# Mutating an antibody Fv against ribosomal protein uL23

The target is large ribosomal subunit protein uL23 from Candidatus Roizmanbacteria.

Target sequence: MKINETIIAPVLTEKATNLVKKQVFMFLVNPKASKSQIREVLENLYSVKVSSVRTMTKKGKEVKRGKRMTTKKLSDQKIAFVKLKEGKLDMFPQT

Starting Fv, with each chain numbered sequentially (H: heavy, L: light, target residues unprefixed): VH: QVQLVESGAEVKKPGSSVKVSCKASGGDLDNRSISWVRQAPGRGLEWMGRFLPIIDETNYAQNFPGRVTITADKSTSTVYMELRSLTSDDTAVYYCARGFGRFYFDVWGQGTMVTVSS VL: AIRMTQSPSTLSASVGDRVTITCRASQTIYKLLAWYQQKPGKAPKLLIYDASSLESGVPSRFSGSGSGTEFTLTISSLQPDDFATYYCQQYIFYTPWTFGQGTRLEIK

Backbone model:
Amino acid sequence: MKINETIIAPVLTEKATNLVKKQVFMFLVNPKASKSQIREVLENLYSVKVSSVRTMTKKGKEVKRGKRMTTKKLSDQKIAFVKLKEGKLDMFPQT
Amino acid sequence: QVQLVESGAEVKKPGSSVKVSCKASGGDLDNRSISWVRQAPGRGLEWMGRFLPIIDETNYAQNFPGRVTITADKSTSTVYMELRSLTSDDTAVYYCARGFGRFYFDVWGQGTMVTVSS
Amino acid sequence: AIRMTQSPSTLSASVGDRVTITCRASQTIYKLLAWYQQKPGKAPKLLIYDASSLESGVPSRFSGSGSGTEFTLTISSLQPDDFATYYCQQYIFYTPWTFGQGTRLEIK
Repeated sequence: MKINETIIAPVLTEKATNLVKKQVFMFLVNPKASKSQIREVLENLYSVKVSSVRTMTKKGKEVKRGKRMTTKKLSDQKIAFVKLKEGKLDMFPQT
Repeated sequence: QVQLVESGAEVKKPGSSVKVSCKASGGDLDNRSISWVRQAPGRGLEWMGRFLPIIDETNYAQNFPGRVTITADKSTSTVYMELRSLTSDDTAVYYCARGFGRFYFDVWGQGTMVTVSS
Repeated sequence: AIRMTQSPSTLSASVGDRVTITCRASQTIYKLLAWYQQKPGKAPKLLIYDASSLESGVPSRFSGSGSGTEFTLTISSLQPDDFATYYCQQYIFYTPWTFGQGTRLEIK
């Protein structure tokens, strides 16, 4: 799995931002990504050391979205909770 | 094999709007993003904004405040970019480009020339 | 925004030459850098991602290196098909992403 296919985006909600205070960082990841792949990608790309990775999967559902109120099937989402041992992730706001 | 096909060239008057379409074919879009990147004649590449379908999120570059709207029609796998209040400085080729999430662009559309003249 | 500066702006070279193009970032972007090739009238084409990883279908004479703020694109033996403009692009921050100003590689 390519490095860019593992990490999709950081999660920067208020809840996720509060976890940064505990050195826990949330990422939207590929549903097929393993914990070891997530660790390897983050350590290689961002020069950090990861203490632990936890994951959860939110099953996709059908919703009505957009101006036409058309039915939209959302894909499954996998969220990684990454605790750092060393380093910083600058894309996350501090405080 | 993923392809991005954009709508045809347009000539617009200052003050008007343009809406460029980008139709995606082939492949899964679940973890993909569609960005819009423009290139004025003889100039470099300028990222305008993106749409990330998996979380229904749109982000815009700050140098187009309030002028760009990116929308999508999932039933046709088409992403649209509308640029309002056109000036001659908006004359450019407009590309759509696909990436993984918030990463680099692996597939590009053929480009849409938009000419803004009085 | 992160400024990306390429050097040189224009490079003249002959078929068979080894050429190197440099990209400098105004702050660390780790390894989150891509290189693109663009020929006149055509869309950019991805060559290198994550600083040094070669995109599928790209000839092995292309290579990338660097991390932090300094990056290079190297063409080990220049071919006629390689005369084009090359751009670097950073993606460390999800918004805004920025490109270098470009390096035009011309036939000598």

Every structure and outcome here is computed, and none is measured.

1. We begin with L:F93L in CDR-L3, where the phenylalanine has no steady target contact. Predicted binding is essentially unchanged, so the starting design remains our baseline. Leucine reaches Ile7, Pro10, Phe27, Tyr46 and Met91, but CDR-H3 loses packing on Ile7 and Ala9, which may cancel the gain.

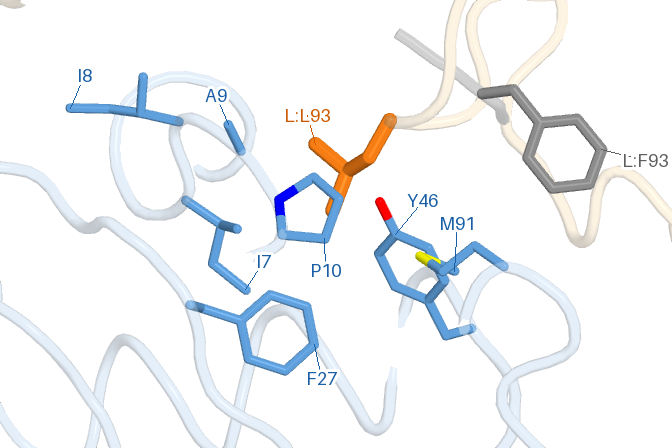
L:F93L near target Ile7, Pro10, Phe27 and Tyr46, with the old side chain gray (overlaid on the new pose), the new one orange and the target blue. Throughout, dashed lines are the polar contacts of just the one model drawn; the text follows the consensus of the predictions, so the two can differ.

2. Next is H:R102V in CDR-H3. The arginine lies against Ala9 and makes a backbone-to-backbone hydrogen bond with Ile8. Predicted binding is much stronger, and this mutant becomes the baseline. Valine keeps both interactions, while H:Arg32 gains a salt bridge to Glu5, and H:Ile54 and H:Phe100 gain packing on Ile8 and Ile7. An uncharged side chain probably suits this nonpolar stretch better.

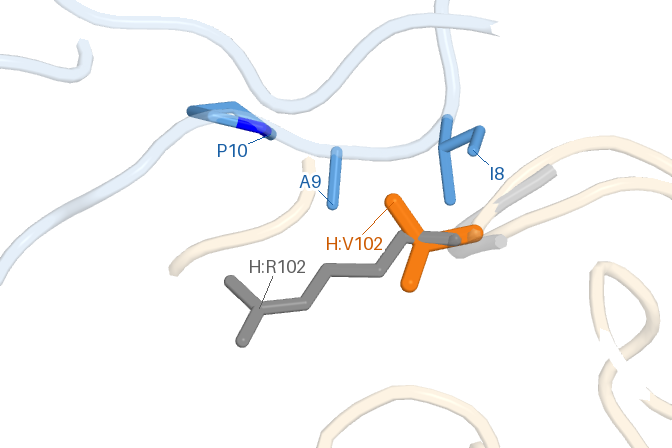
H:R102V beside target Ile8, Ala9 and Pro10.

3. H:F100L replaces a CDR-H3 ring that rests on Glu5, Ile7 and Ile8. The calculation disfavors it, and we keep phenylalanine. Leucine touches only Asn4, the pose shifts, and the H:Arg32 salt bridge disappears. A broad aromatic face seems to help hold this segment in position.

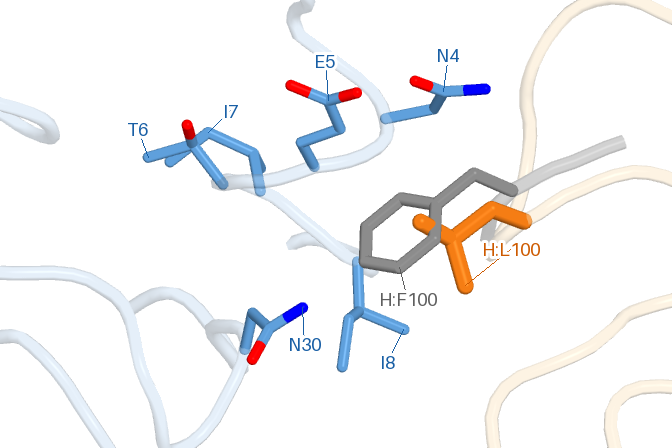
H:F100L with target Asn4, Glu5, Ile7 and Ile8.

4. This mutant combines H:D30E, H:D106L and L:Y49H. H:Asp30 hydrogen-bonds to Ser75, H:Asp106 sits near the like-charged Glu5, and the framework residue L:Tyr49 has no lasting contact. The modelled interface deteriorates, so the baseline stands. Glutamate retains the Ser75 bond, and neither leucine nor histidine engages the target. Losing the H:Arg32 salt bridge may matter, though we cannot single out one mutation.

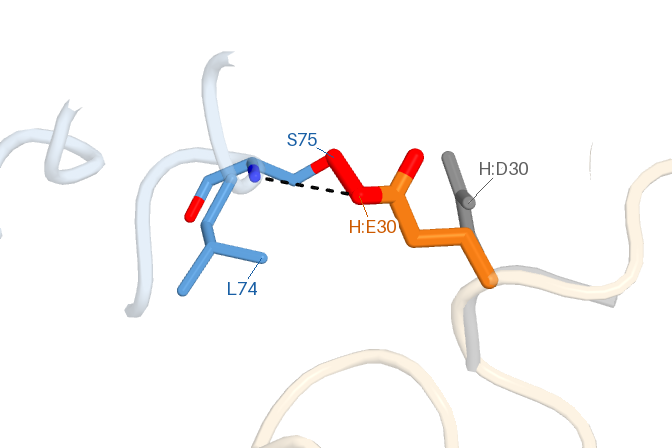
H:D30E next to target Leu74 and Ser75.

5. Now consider H:V102P, where valine touches Ala9 and pairs its backbone with Ile8. By the model, this mutant is far less likely to bind, and we discard it. No reliable pose emerges. Proline lacks an amide hydrogen and restricts the backbone, so it plausibly disrupts the pairing with the target's strand.

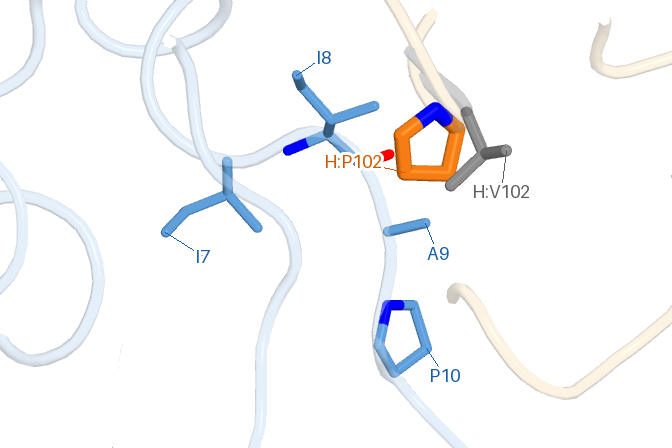
H:V102P with target Ile7, Ile8, Ala9 and Pro10.

6. H:D106F, on its own, removes the CDR-H3 negative charge near Glu5. Predicted binding is weaker, and aspartate stays. Phenylalanine finds no stable contact, H:Phe100 leaves Ile7, and the H:Arg32 salt bridge goes, as it does in the mutant containing H:Leu106. The aspartate may support the loop's shape, which could outweigh any repulsion.

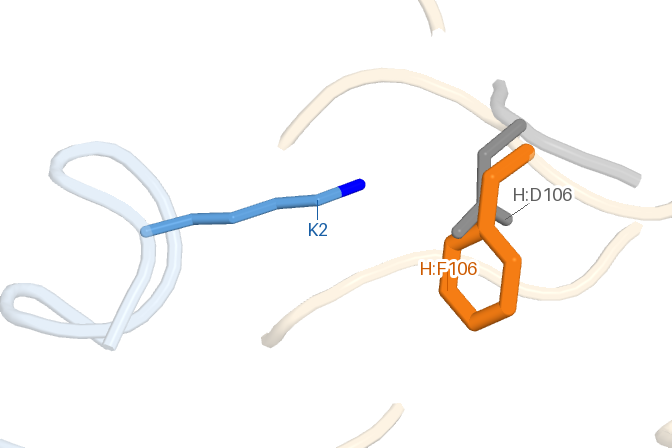
H:D106F and target Lys2.

7. L:Y94F takes the hydroxyl off a CDR-L3 ring that touches Met91. The modelled interface improves, giving us a new baseline. Phenylalanine spreads across Pro10, Leu12, Met91, Phe92 and Pro93, while L:Ile92 reaches Met91 and L:Phe93 trades Leu12 for Phe27. In this setting, the less polar ring apparently settles more readily into the hydrophobic patch.

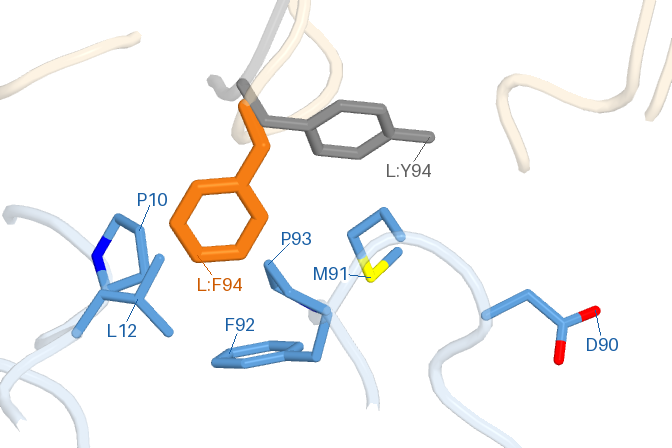
L:Y94F among target Pro10, Leu12, Met91, Phe92 and Pro93.

8. Here H:D28T, H:F100W and L:L32V come together. H:Asp28 has no steady contact, H:Phe100 covers Glu5, Ile7 and Ile8, and L:Leu32 touches Tyr46. The calculation favors this mutant, and we carry all three mutations forward. Tryptophan packs against Glu5, Ile8 and Asn30 and hydrogen-bonds to the Ile7 backbone. Valine touches both Leu45 and Tyr46, threonine stays unengaged, and L:Phe93 gains a backbone hydrogen bond to Tyr46. The added bonds and packing could each contribute, so the credit belongs to the combination.

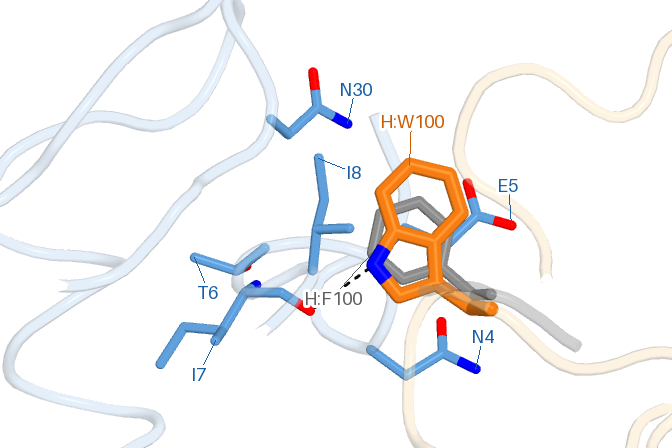
H:F100W with target Glu5, Ile7, Ile8 and Asn30.

9. Take H:R32K, L:I92V and L:F94H. The arginine forms the Glu5 salt bridge, the isoleucine touches Tyr46 and Met91, and the phenylalanine covers the patch around Pro10 and Phe92. Predicted binding weakens, and none is kept. Lysine and valine both lose contact with the target. Histidine bonds to the Asp90 backbone but retains only Met91 from the patch. Shorter reach and a more polar ring may share the blame.

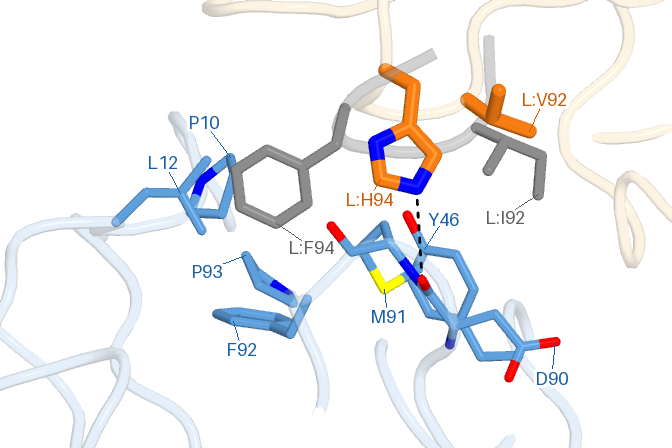
L:F94H and L:I92V near target Pro10, Tyr46, Asp90 and Met91.

10. Another mutant joins H:N31K, H:V102I and L:Y30V, at residues touching Ile8, the Ile8–Ala9 segment and Tyr46, respectively. The model rates it less likely to bind, so we leave it behind. The contacts hardly explain why: each position keeps its partners, with lysine adding Pro31, isoleucine Pro10 and valine Ser47. One possible cost is that L:Lys31 stops packing on Leu45.

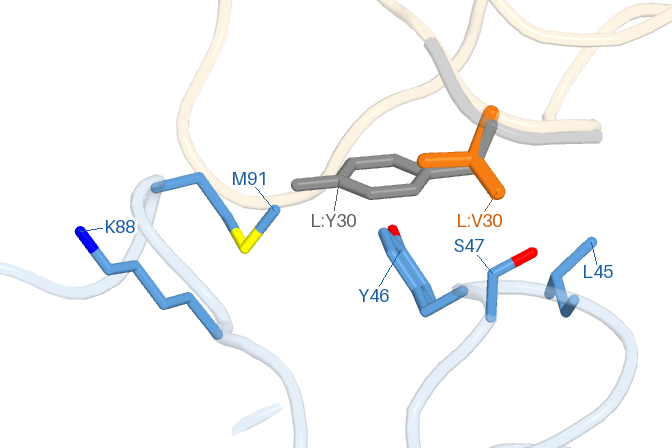
L:Y30V beside target Leu45, Tyr46 and Ser47.

11. H:W100Y exchanges the ring that bonds to the Ile7 backbone and lies on Glu5, Ile8 and Asn30. The calculation has no clear preference, and tryptophan remains. Tyrosine packs on Glu5, Ile7 and Ile8, and hydrogen-bonds to Asn30 and the Glu5 backbone. Either aromatic seems able to supply both a flat surface and a polar group.

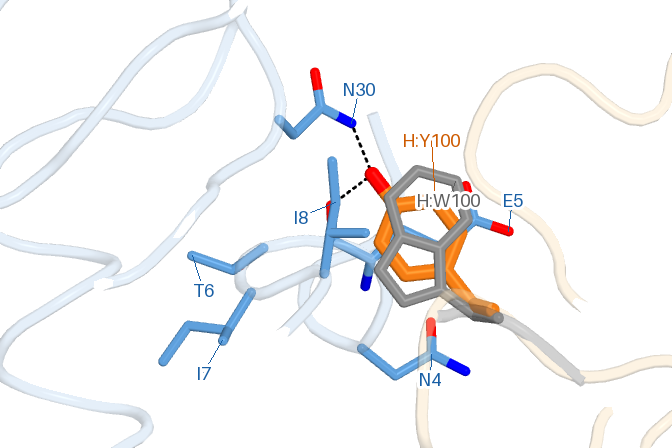
H:W100Y with target Glu5, Ile7, Ile8 and Asn30.

12. With L:Y30L, we change only the CDR-L1 tyrosine lying against Tyr46. The modelled interface deteriorates, and tyrosine stays. Leucine still touches Tyr46, but L:Lys31 loses its packing and backbone hydrogen bond with Leu45, and L:Ile92 leaves Tyr46. Taken with the mutant containing L:Val30, this suggests that the ring helps seat its neighbors against the target's helix.

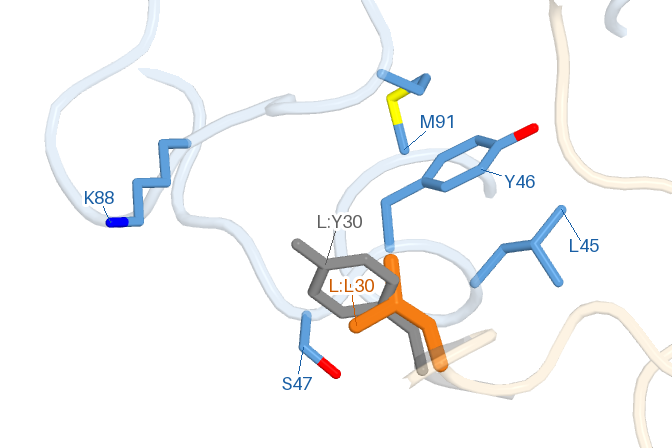
L:Y30L near target Leu45, Tyr46 and Ser47.

13. L:F94V alters the residue spanning Pro10, Leu12, Met91, Phe92 and Pro93. It is disfavored by the calculation, so we retain phenylalanine. Valine reaches only Met91, and L:Val32 slips off Leu45. Being hydrophobic appears insufficient here without the size to cover the patch.

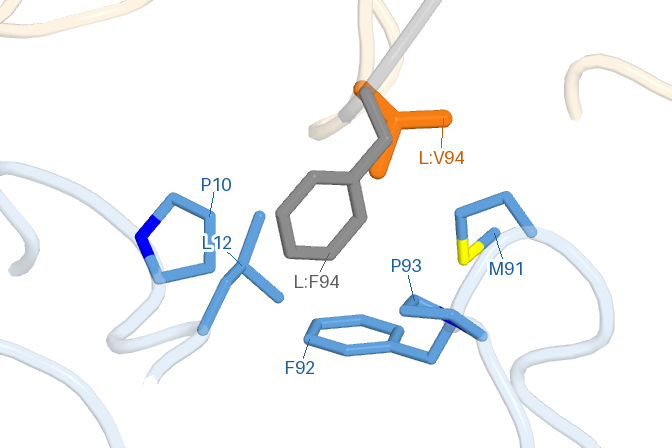
L:F94V with target Pro10, Leu12, Met91, Phe92 and Pro93.

14. In CDR-H2, H:I55V trims a side chain that only grazes Leu28 and Gln77. Predicted binding holds about level, and the baseline is unchanged. Valine brushes the same residues just as lightly, so the missing carbon probably contributes little.

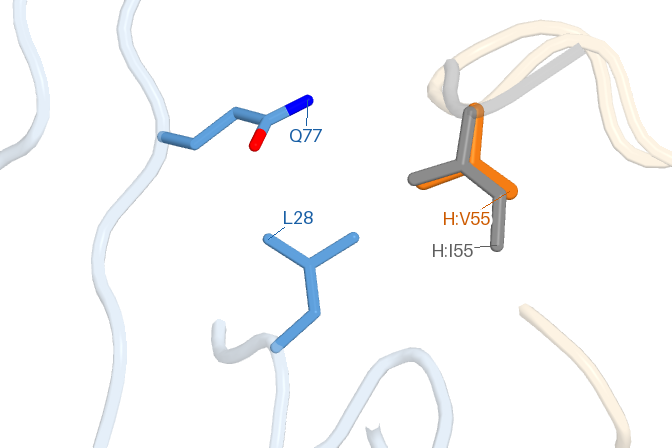
H:I55V beside target Leu28 and Gln77.

15. H:R32Y, H:V102Y and L:F94Y put tyrosines at the Glu5 salt bridge, the Ile8 backbone pairing and the hydrophobic patch around Phe92. By the model, binding is about as likely as before, and we adopt none. H:Tyr32 hydrogen-bonds to Glu5, H:Tyr102 keeps valine's contacts, and L:Tyr94 now covers the whole patch. L:Ile92 and L:Phe93 leave Tyr46, while L:Tyr30 gains bonds to the Lys88 and Asp90 backbones. Gains and losses may balance, but position 102 evidently has room for a ring.

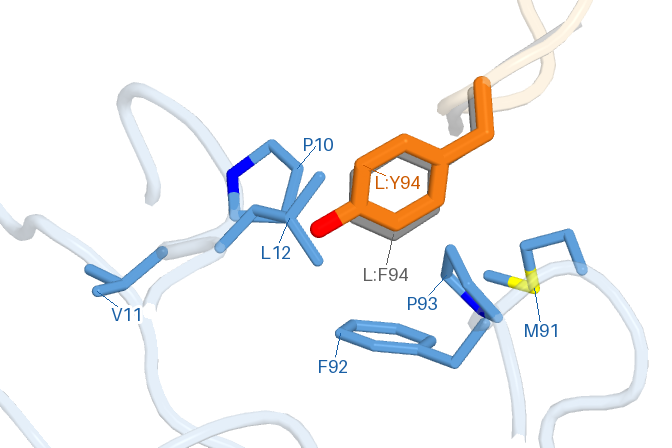
L:F94Y among target Pro10, Leu12, Met91, Phe92 and Pro93.

16. L:Y49F removes the hydroxyl from a framework tyrosine that now rests on Asn4. The modelled interface neither improves nor deteriorates appreciably, so tyrosine stays. Phenylalanine makes the same contact, suggesting that the hydroxyl adds little.

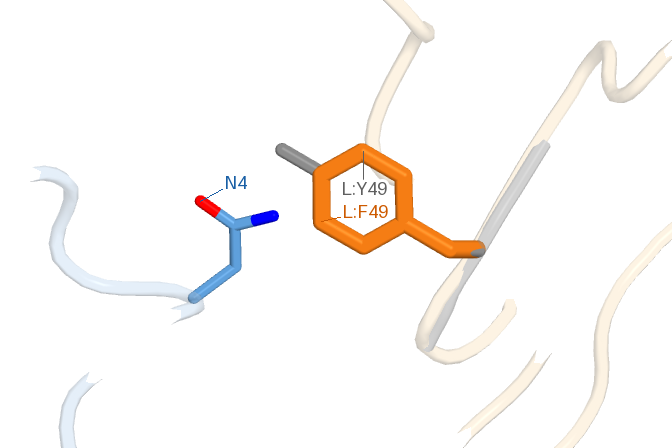
L:Y49F next to target Asn4.

The best design overall is mutant 8, carrying H:D28T, H:F100W, H:R102V, L:L32V and L:Y94F. Its modelled interface is confident, and its predicted binding is much stronger than that of the starting Fv.

Final sequence: VH: QVQLVESGAEVKKPGSSVKVSCKASGGTLDNRSISWVRQAPGRGLEWMGRFLPIIDETNYAQNFPGRVTITADKSTSTVYMELRSLTSDDTAVYYCARGWGVFYFDVWGQGTMVTVSS VL: AIRMTQSPSTLSASVGDRVTITCRASQTIYKVLAWYQQKPGKAPKLLIYDASSLESGVPSRFSGSGSGTEFTLTISSLQPDDFATYYCQQYIFFTPWTFGQGTRLEIK

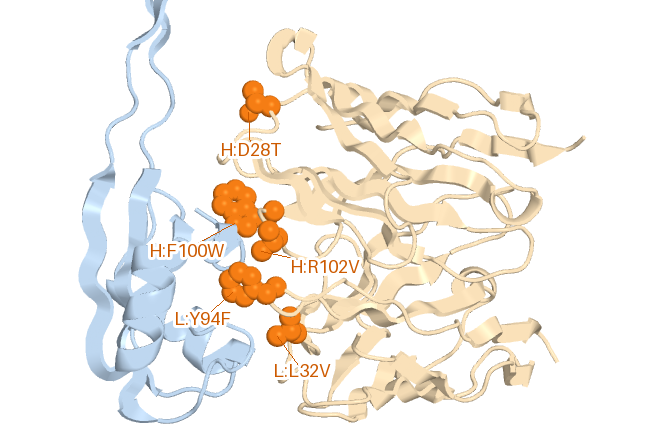
The final complex, with the target pale blue, the binder pale orange and the side chains that differ from the start as orange spheres.

So what does this target want? Along its Glu5–Ala9 segment, the predictions favor an aromatic at H:100, with tryptophan and tyrosine comparable, and an uncharged residue at H:102 whose backbone can pair with Ile8. Valine there gives the largest predicted gain. They also favor keeping H:Arg32 within reach of Glu5, and keeping H:Asp106 despite its nearby like charge.

On the light chain, the predictions favor a large aromatic at L:94, preferably phenylalanine, over Pro10, Leu12 and Met91–Pro93. Around Leu45 and Tyr46 they favor tyrosine at L:30, accompanied by nonpolar packing from L:Val32, L:Ile92 and L:Phe93. Conservative changes at H:55 and L:49 make little difference.

Above all, the calculations argue against proline at H:102. They also disfavor arginine there, aliphatic replacements for the rings at H:100, L:30 and L:94, and hydrophobic replacements for H:Asp106.